# Reading a nanobody's grip on a HicB antitoxin

## The target and its site

What is the target? It is a HicB family antitoxin from Glycomyces, part of a type II toxin-antitoxin system, in which the antitoxin keeps a partner toxin in check. The sequence may be one domain of a longer protein.

Target sequence: MTYKVTAKAWEHGWELHIEGIGVTQSEGFEDAEAMVRDYLELDGLDSASPIDITFEFRGSDSLQAA

What is the binder? It is a nanobody, a single antibody domain that makes contact through three loops, CDR1 to CDR3. Residues are counted sequentially along each chain.

Starting binder sequence: QVQLQESGGGLVQAGGSLRLSCAASGGTSRLRGMAWFRQAPGKAREFAAGILFRDGSTDYEDSVKGRFTISRDNAKNTMYLQMNSLKPEDTAVYYCAATYILLKRPSRSEDRYDYWGKGTQVTVSS

Here is the predicted structure of the unmutated complex.
């Protein structure tokens, strides 16, 4: 199952929009996948099938990429 | 559509107590946390207290720690703010706010909260 996540920079990290599912955030982008997987587990979407997460960036992230 | 309604504000003498309530209605199953913000006359609105629904963790602005207690009743979709040992500087309009963002800890940033109540006035006299 592939989940599309739009990452948006904000003052204290990354806002992570899981398309059709919900929103979470991380302080550094290195933690983004773990936070998304934590969200999916909370909603009971952590199935036996492999989970693939695809990130894309939106808004002013190109101006604030660290 | 989430709607938030504050109640419990009023006039109280310094040293007194008040309990604010915030009733949430609408699509509340998506909410991940709530907070109280306050705006004193002539000042910017500021964080007072927040709570995460996932683990019940809380955060408080330094000036209210030990005096204010935020809590939540899941069965009633209601958040409370117990305010003890009130001071004149606690005089403000208190706003209930809610977020659908899954956070590790309560956020002090207004832009993390998507739903807001209309506010309730708290006035603490000397």
């Amino acid at each position: 199952m592939t989940y599309k996540v739009t990452a948006k920079a904000w003052e204290h990290g990354w806002e992570l929009h899981i398309e059709g599912i919900g929103v979470t955030q991380s302080e550094g982008f290195e933690d983004a996948e773990a936070m998304v997987r934590d969200y999916l587990e909370l909603d009971g979407l952590d199935s036996a099938s492999p989970i693939d997460i695809t990130f894309e960036f939106r808004g002013s992230d190109s101006l604030q990429a660290a | 559509q989430v709607q938030l309604q504050e109640s419990g504000g009023g006039l109280v003498q310094a040293g007194g107590s008040l309990r604010l309530s915030c009733a949430a209605s609408g699509g509340t199953s998506r909410l991940r946390g709530m907070a109280w913000f306050r705006q004193a006359p002539g000042k910017a609105r500021e964080f007072a207290a927040g709570i995460l629904f996932r683990d019940g963790s809380t955060d408080y602005e330094d000036s209210v720690k030990g005096r204010f207690t935020i809590s939540r009743d899941n069965a009633k979709n209601t958040m409370y703010l117990q305010m003890n040992s009130l001071k004149p500087e606690d005089t403000a309009v208190y706003y209930c706010a809610a977020t659908y963002i899954l956070l590790k800890r309560p956020s002090r940033s207004e832009d993390r909260y998507d739903y807001w109540g209309k506010g309730t006035q708290v006035t603490v006299s000397s």

Where does the binder sit? The target's site joins loop residues W10 and H12, strand residues E15, V23, T24 and Q25, and helix residues M35, D38, Y39, L42 and D43. It mixes greasy and aromatic surface with acids. In the starting design, the binder's CDR3 covers most of this, while R32 in CDR1 and R54 in CDR2 face the helix acids D43 and D38.

How far can the answers be trusted? Structures and outcomes alike are computed, not measured: each verdict on binding is a prediction that rests on how a modelled interface rates.

## The middle of CDR3 and its W10 end

Round 1. Would you kindly tell me whether an L to W replacement at position 102 makes the binder hold the target more tightly or more loosely than the working design, which is for now the starting binder?

Prediction: More loosely, by a plain margin. The binder's L102 sits mid-CDR3. Its backbone hydrogen-bonds to the target's V23 and T24, and its side chain packs against T24, Y39 and L42. With W102 the model settles on no trustworthy placement, so no new contacts can be read. The bulkier side chain may not fit this version of the interface. L102 stays.

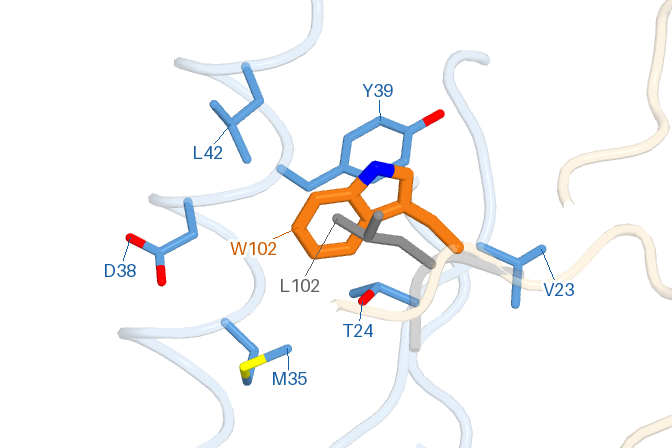
L to W at position 102, with the old side chain in gray, the new one in orange and the target's V23, T24, M35, D38, Y39 and L42 in blue. The close-ups each come from a single predicted structure, whose polar contacts are dashed; the text counts only contacts that most of the models share.

Round 2. True or false: an R to K replacement at position 112 strengthens binding to the target?

Prediction: False; binding gets plainly weaker. The binder's R112, late in CDR3, packs on the target's W10, forms a salt bridge with E15 and hydrogen-bonds to Q25. K112 keeps the positive charge, but its modelled position is too uncertain to interpret. Perhaps lysine's smaller charged group cannot stand in for arginine's broader one. R112 stays.

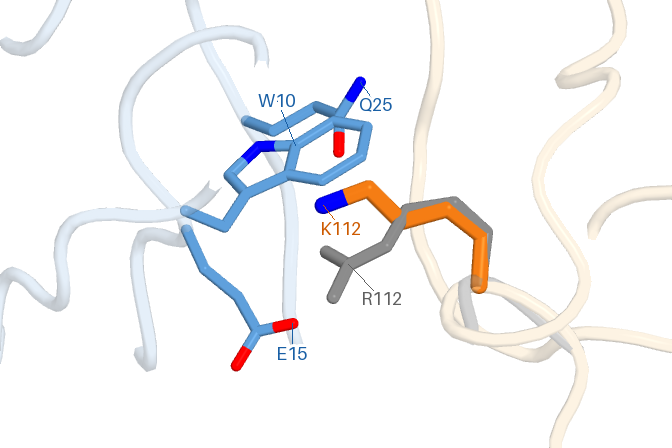
R to K at position 112, laid onto the earlier design's pose, near the target's W10, E15 and Q25.

Round 3. I need a binder at least as good as the working design. Does an S to Y replacement at position 109 clear that bar?

Prediction: Yes, and it surpasses it by a large margin. The binder's S109 lies near the W10 end of CDR3 and touches only that target residue. Y109 packs on both W10 and H12. The likely gain is the tyrosine's broad aromatic ring, which offers far more surface than serine. Y109 is carried forward.

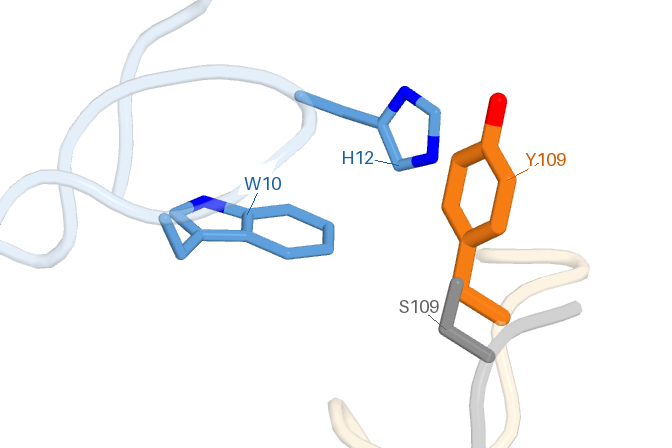
S to Y at position 109, beside the target's W10 and H12.

Round 4. Is the L to W replacement at position 102 tolerated without loss of affinity, now that Y109 is in place?

Prediction: Yes, and affinity plainly improves. The backbone hydrogen bonds to the target's V23 and T24 remain. W102 still packs on T24, Y39 and L42, and adds packing on D38 and D43 plus a hydrogen bond to D38. The binder's R112 also gains packing on E15.

There are costs: the binder's R30 loses a hydrogen bond to the backbone of the target's I21, R32 loses one to Y39, and R54 no longer packs on L42. The larger side chain's extra cover of the helices probably outweighs them. The contacts do not show why the same replacement fares differently before Y109 arrives. W102 is carried forward.

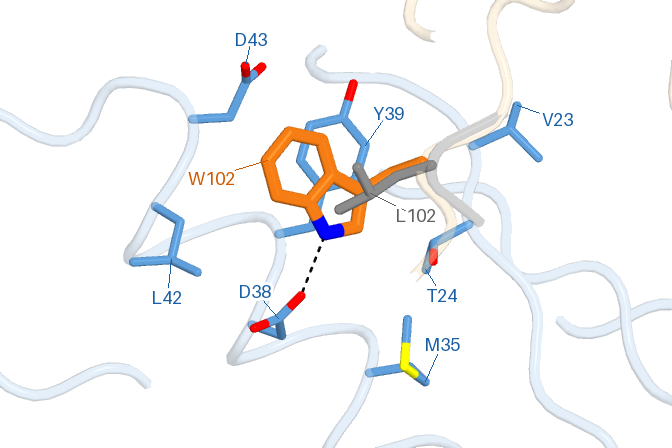
L to W at position 102, among the target's V23, T24, M35, D38, Y39, L42 and D43.

Round 5. Does a Y to G replacement at position 109 make the binder hold the target more tightly or more loosely than the working design?

Prediction: Much more loosely. Y109 packs on the target's W10 and H12, and G109 has no side chain to do so. The model finds no reliable pose for the variant. Losing the aromatic ring is the probable reason. Y109 stays.

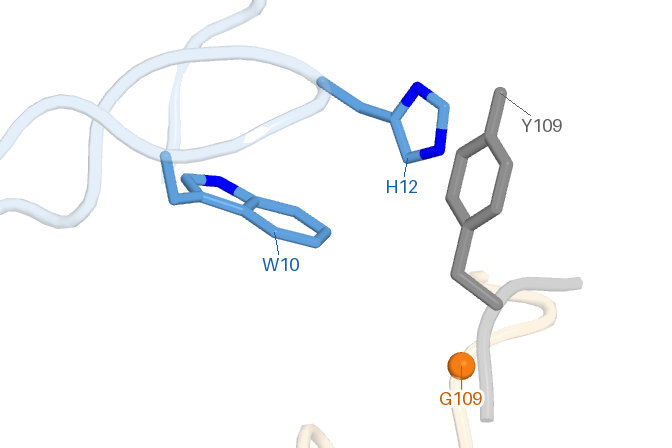
Y to G at position 109, beside the target's W10 and H12.

Round 6. True or false: a W to A replacement at position 102 strengthens binding?

Prediction: False; binding gets far weaker. A102 keeps the backbone hydrogen bonds to the target's V23 and T24, and still packs on T24 and Y39. It gives up W102's contacts with D38, L42 and D43, and the binder's R112 stops packing on E15. Alanine is probably just too small to cover the helices, and the backbone bonds do not make up for that. W102 stays.

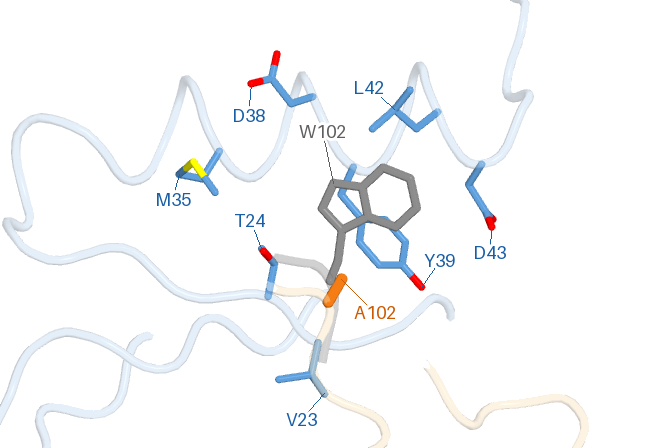
W to A at position 102, among the target's V23, T24, M35, D38, Y39, L42 and D43.

Round 7. The binder must at least equal the working design. Does an R to E replacement at position 112 manage that?

Prediction: No, it falls far short. R112 packs on the target's W10 and E15, pairs its charge with E15 and hydrogen-bonds to Q25. E112 puts a negative charge where the target already has one, so repulsion is a likely cause. The model gives no dependable pose to confirm it. R112 stays.

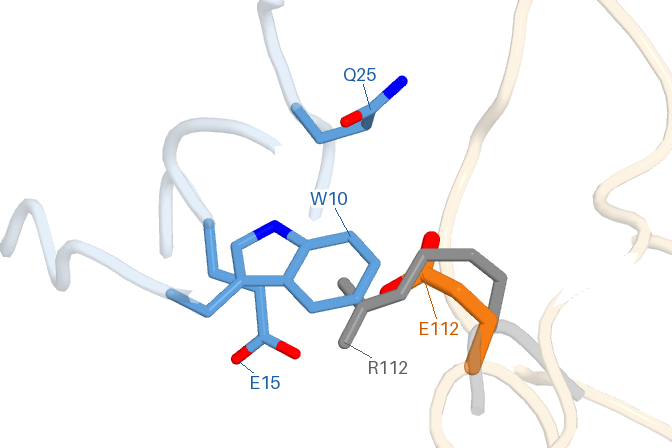
R to E at position 112, near the target's W10, E15 and Q25.

Round 8. Is a Y to N replacement at position 109 tolerated without loss of affinity?

Prediction: No, much affinity is lost. Y109 rests on the target's W10 and H12. Asparagine is polar but small and has no ring, which probably leaves those two residues poorly covered. Where N109 actually sits remains unclear in the model. Y109 stays.

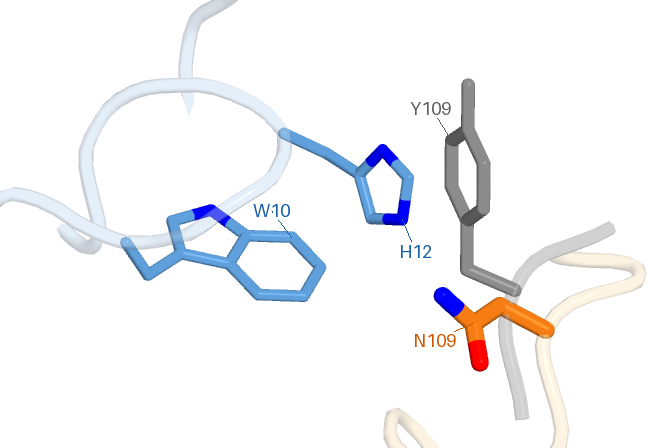
Y to N at position 109, beside the target's W10 and H12.

Round 9. Tighter or looser than the working design: which is it for a Y to V replacement at position 109?

Prediction: Looser, by a large margin. V109 still packs on the target's H12 but loses W10, which Y109 also covers. Valine is greasy, so greasiness alone seems not to be enough here; the missing size and aromatic ring are the likelier explanation. Y109 stays.

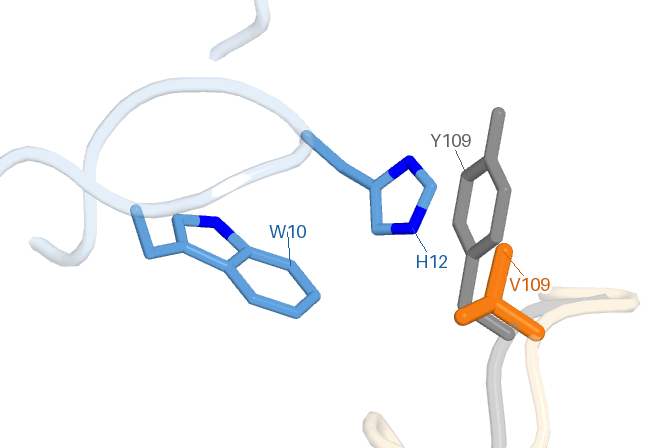
Y to V at position 109, beside the target's W10 and H12.

Round 10. True or false: a W to V replacement at position 102 strengthens binding?

Prediction: False; binding gets far weaker. W102 reaches the target's T24, D38, Y39, L42 and D43, besides its backbone bonds to V23 and T24. V102 yields no pose worth reading. As with alanine, the side chain is probably too small to span that surface. W102 stays.

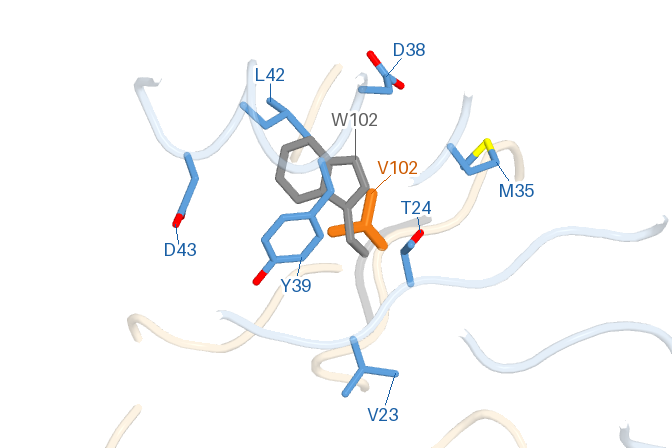
W to V at position 102, among the target's V23, T24, M35, D38, Y39, L42 and D43.

## CDR3 along the strands and back to W10

Round 11. Is the binder still at least as good as the working design after a Y to L replacement at position 100?

Prediction: Yes, it matches it, with no real difference either way. Y100, early in CDR3, packs on the target's V23, whereas L100 only grazes it. Meanwhile the binder's R32 gains a hydrogen bond to the target's Y39, which may offset the loss. With no gain predicted, the working design keeps Y100.

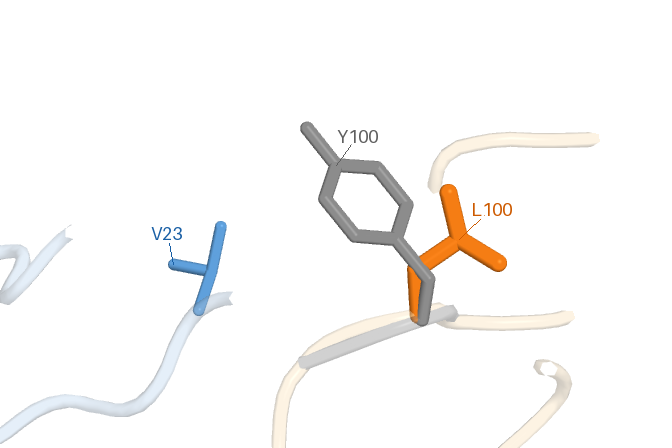
Y to L at position 100, beside the target's V23.

Round 12. Is a Y to K replacement at position 109 tolerated without loss of affinity?

Prediction: No, the loss is large. Y109 packs on the target's W10 and H12. Lysine is long, but it swaps the ring for a flexible charged chain, probably a poor match for W10. Its contacts cannot be read with confidence. Y109 stays.

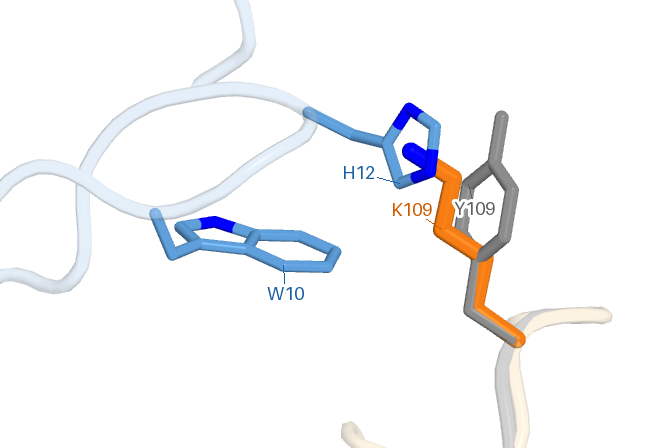
Y to K at position 109, laid onto the earlier design's pose, beside the target's W10 and H12.

Round 13. Would an I to R replacement at position 101 bind the target more tightly or more loosely than the working design?

Prediction: Far more loosely. The binder's I101 packs on the target's V23, T24 and Q25. Arginine brings a charge to a spot held by greasy packing, and burying that charge is probably costly. The modelled pose is too doubtful to show where R101 goes. I101 stays.

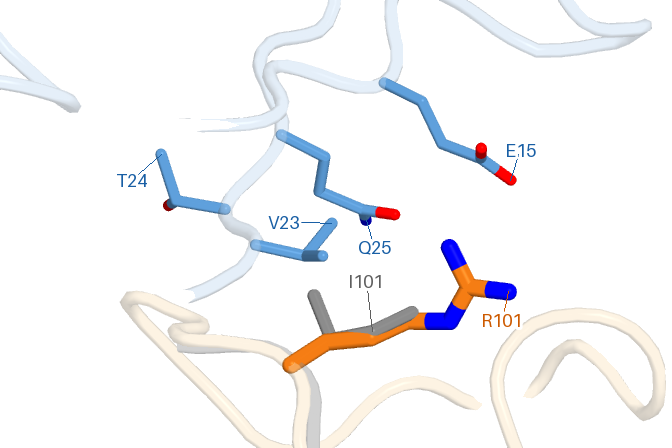
I to R at position 101, laid onto the earlier design's pose, near the target's E15, V23, T24 and Q25.

Round 14. True or false: with Y109 and W102 in place, an R to K replacement at position 112 strengthens binding?

Prediction: False; binding gets far weaker. R112 now packs on the target's E15 as well as W10, and keeps its salt bridge to E15 and hydrogen bond to Q25. K112 has the same charge, yet again the model cannot place the variant convincingly. Charge alone seems insufficient. R112 stays.

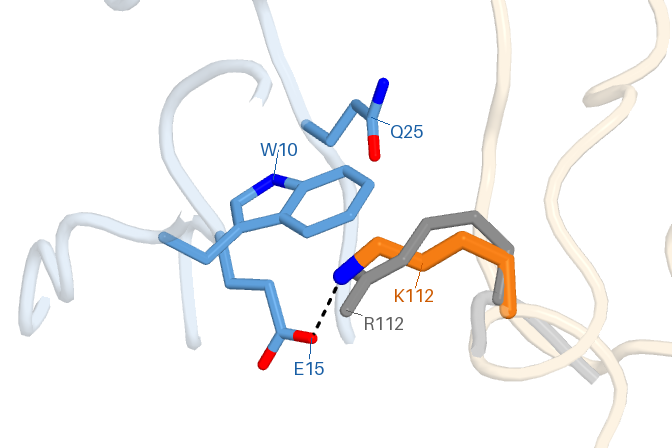
R to K at position 112, near the target's W10, E15 and Q25.

Round 15. Does the binder stay level with the working design, or better, after an L to R replacement at position 103?

Prediction: No, it falls far short. The binder's L103 packs on the target's Q25. R103 is longer and charged, and swapping a greasy side chain for a charged one probably costs more than it returns. No firm pose emerges to show its new surroundings. L103 stays.

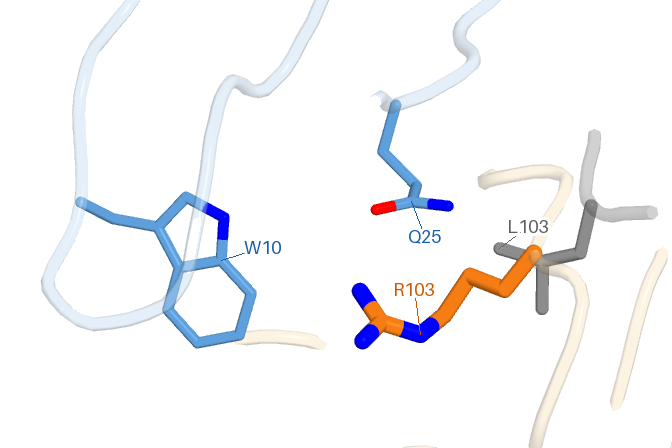
L to R at position 103, near the target's W10 and Q25.

Round 16. Is a Y to E replacement at position 109 tolerated without loss of affinity?

Prediction: No, affinity drops sharply. Yet E109 still packs on the target's W10 and H12, and even adds a hydrogen bond to H12. These contacts do not explain the result. The lost aromatic ring is one possible reason, since every replacement of Y109 so far lacks it. Y109 stays.

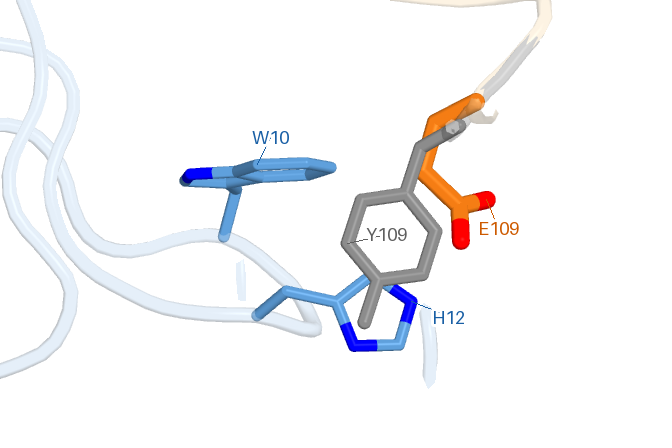
Y to E at position 109, beside the target's W10 and H12.

## CDR2 at the helices, CDR3 at E15

Round 17. Does an R to H replacement at position 54 give tighter or looser binding than the working design?

Prediction: Tighter, by a plain margin. The binder's R54, in CDR2, forms a salt bridge with the target's D38; H54 packs on D43 instead. Around it, the binder's W102 trades its hydrogen bond to D38 for packing on M35, and K104 forms a salt bridge with D38. That acid therefore still has a positive partner, which may be why losing R54 does no harm. H54 is carried forward.

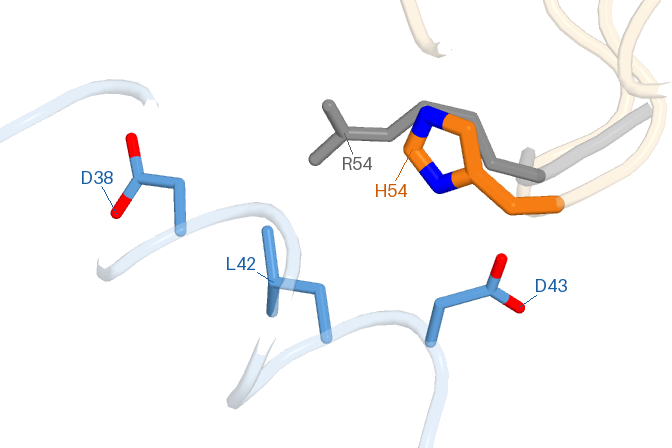
R to H at position 54, near the target's D38, L42 and D43.

Round 18. True or false: an R to K replacement at position 112 strengthens binding, now that H54 is present?

Prediction: False; binding gets far weaker. This time the contacts can be read. K112 still packs on the target's W10, but the salt bridge to E15 and the hydrogen bond to Q25 are gone, and the binder's Y109 no longer packs on W10. Lysine's smaller charged group probably cannot replace arginine's several contacts. R112 stays.

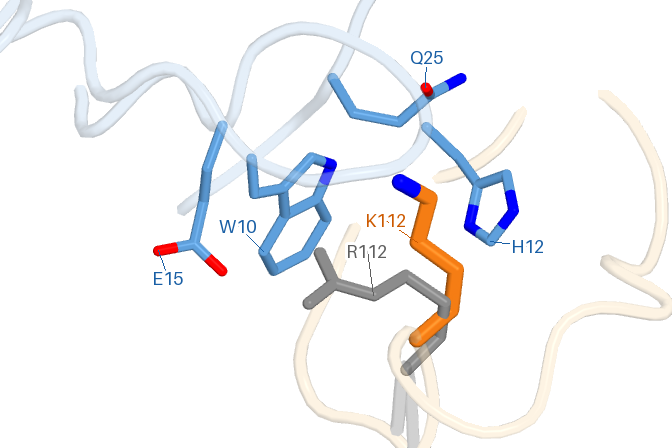
R to K at position 112, near the target's W10, H12, E15 and Q25.

Which design ends up best? It is the one carrying Y109, W102 and H54, predicted to bind far better than the starting binder.

Final binder sequence: QVQLQESGGGLVQAGGSLRLSCAASGGTSRLRGMAWFRQAPGKAREFAAGILFHDGSTDYEDSVKGRFTISRDNAKNTMYLQMNSLKPEDTAVYYCAATYIWLKRPSRYEDRYDYWGKGTQVTVSS

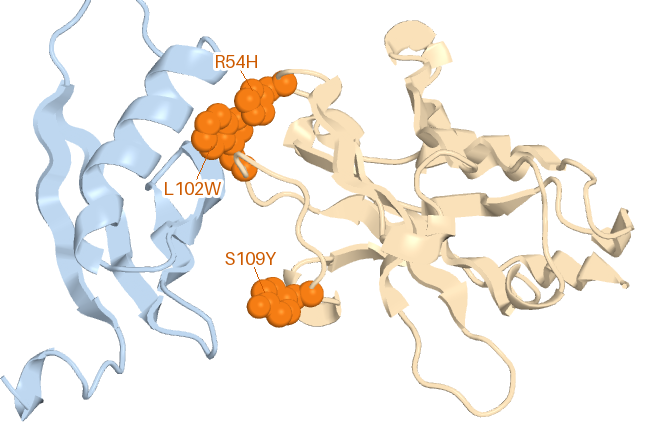
The whole final complex, with the target pale blue, the binder pale orange and the side chains that differ from the start shown as orange spheres.

## What this target wants from a binder

Which positions carry the interface? The predictions point chiefly to CDR3. At 109, facing the target's W10 and H12, they favor tyrosine: serine, glycine, asparagine, valine, lysine and glutamate all rank far below it. At 102, against T24 and the helices, they favor tryptophan over leucine, alanine and valine, but only once Y109 is present.

Where does charge belong? At 112, arginine is favored beside E15 and Q25. Lysine loses in every setting tried, and glutamate also falls far short. At 54, histidine is favored over arginine, perhaps because K104 can answer D38.

What should be avoided? Arginine at 101 or 103, where greasy side chains meet V23, T24 and Q25, and small or charged side chains at 109. Position 100 looks more forgiving, since leucine does about as well as tyrosine there.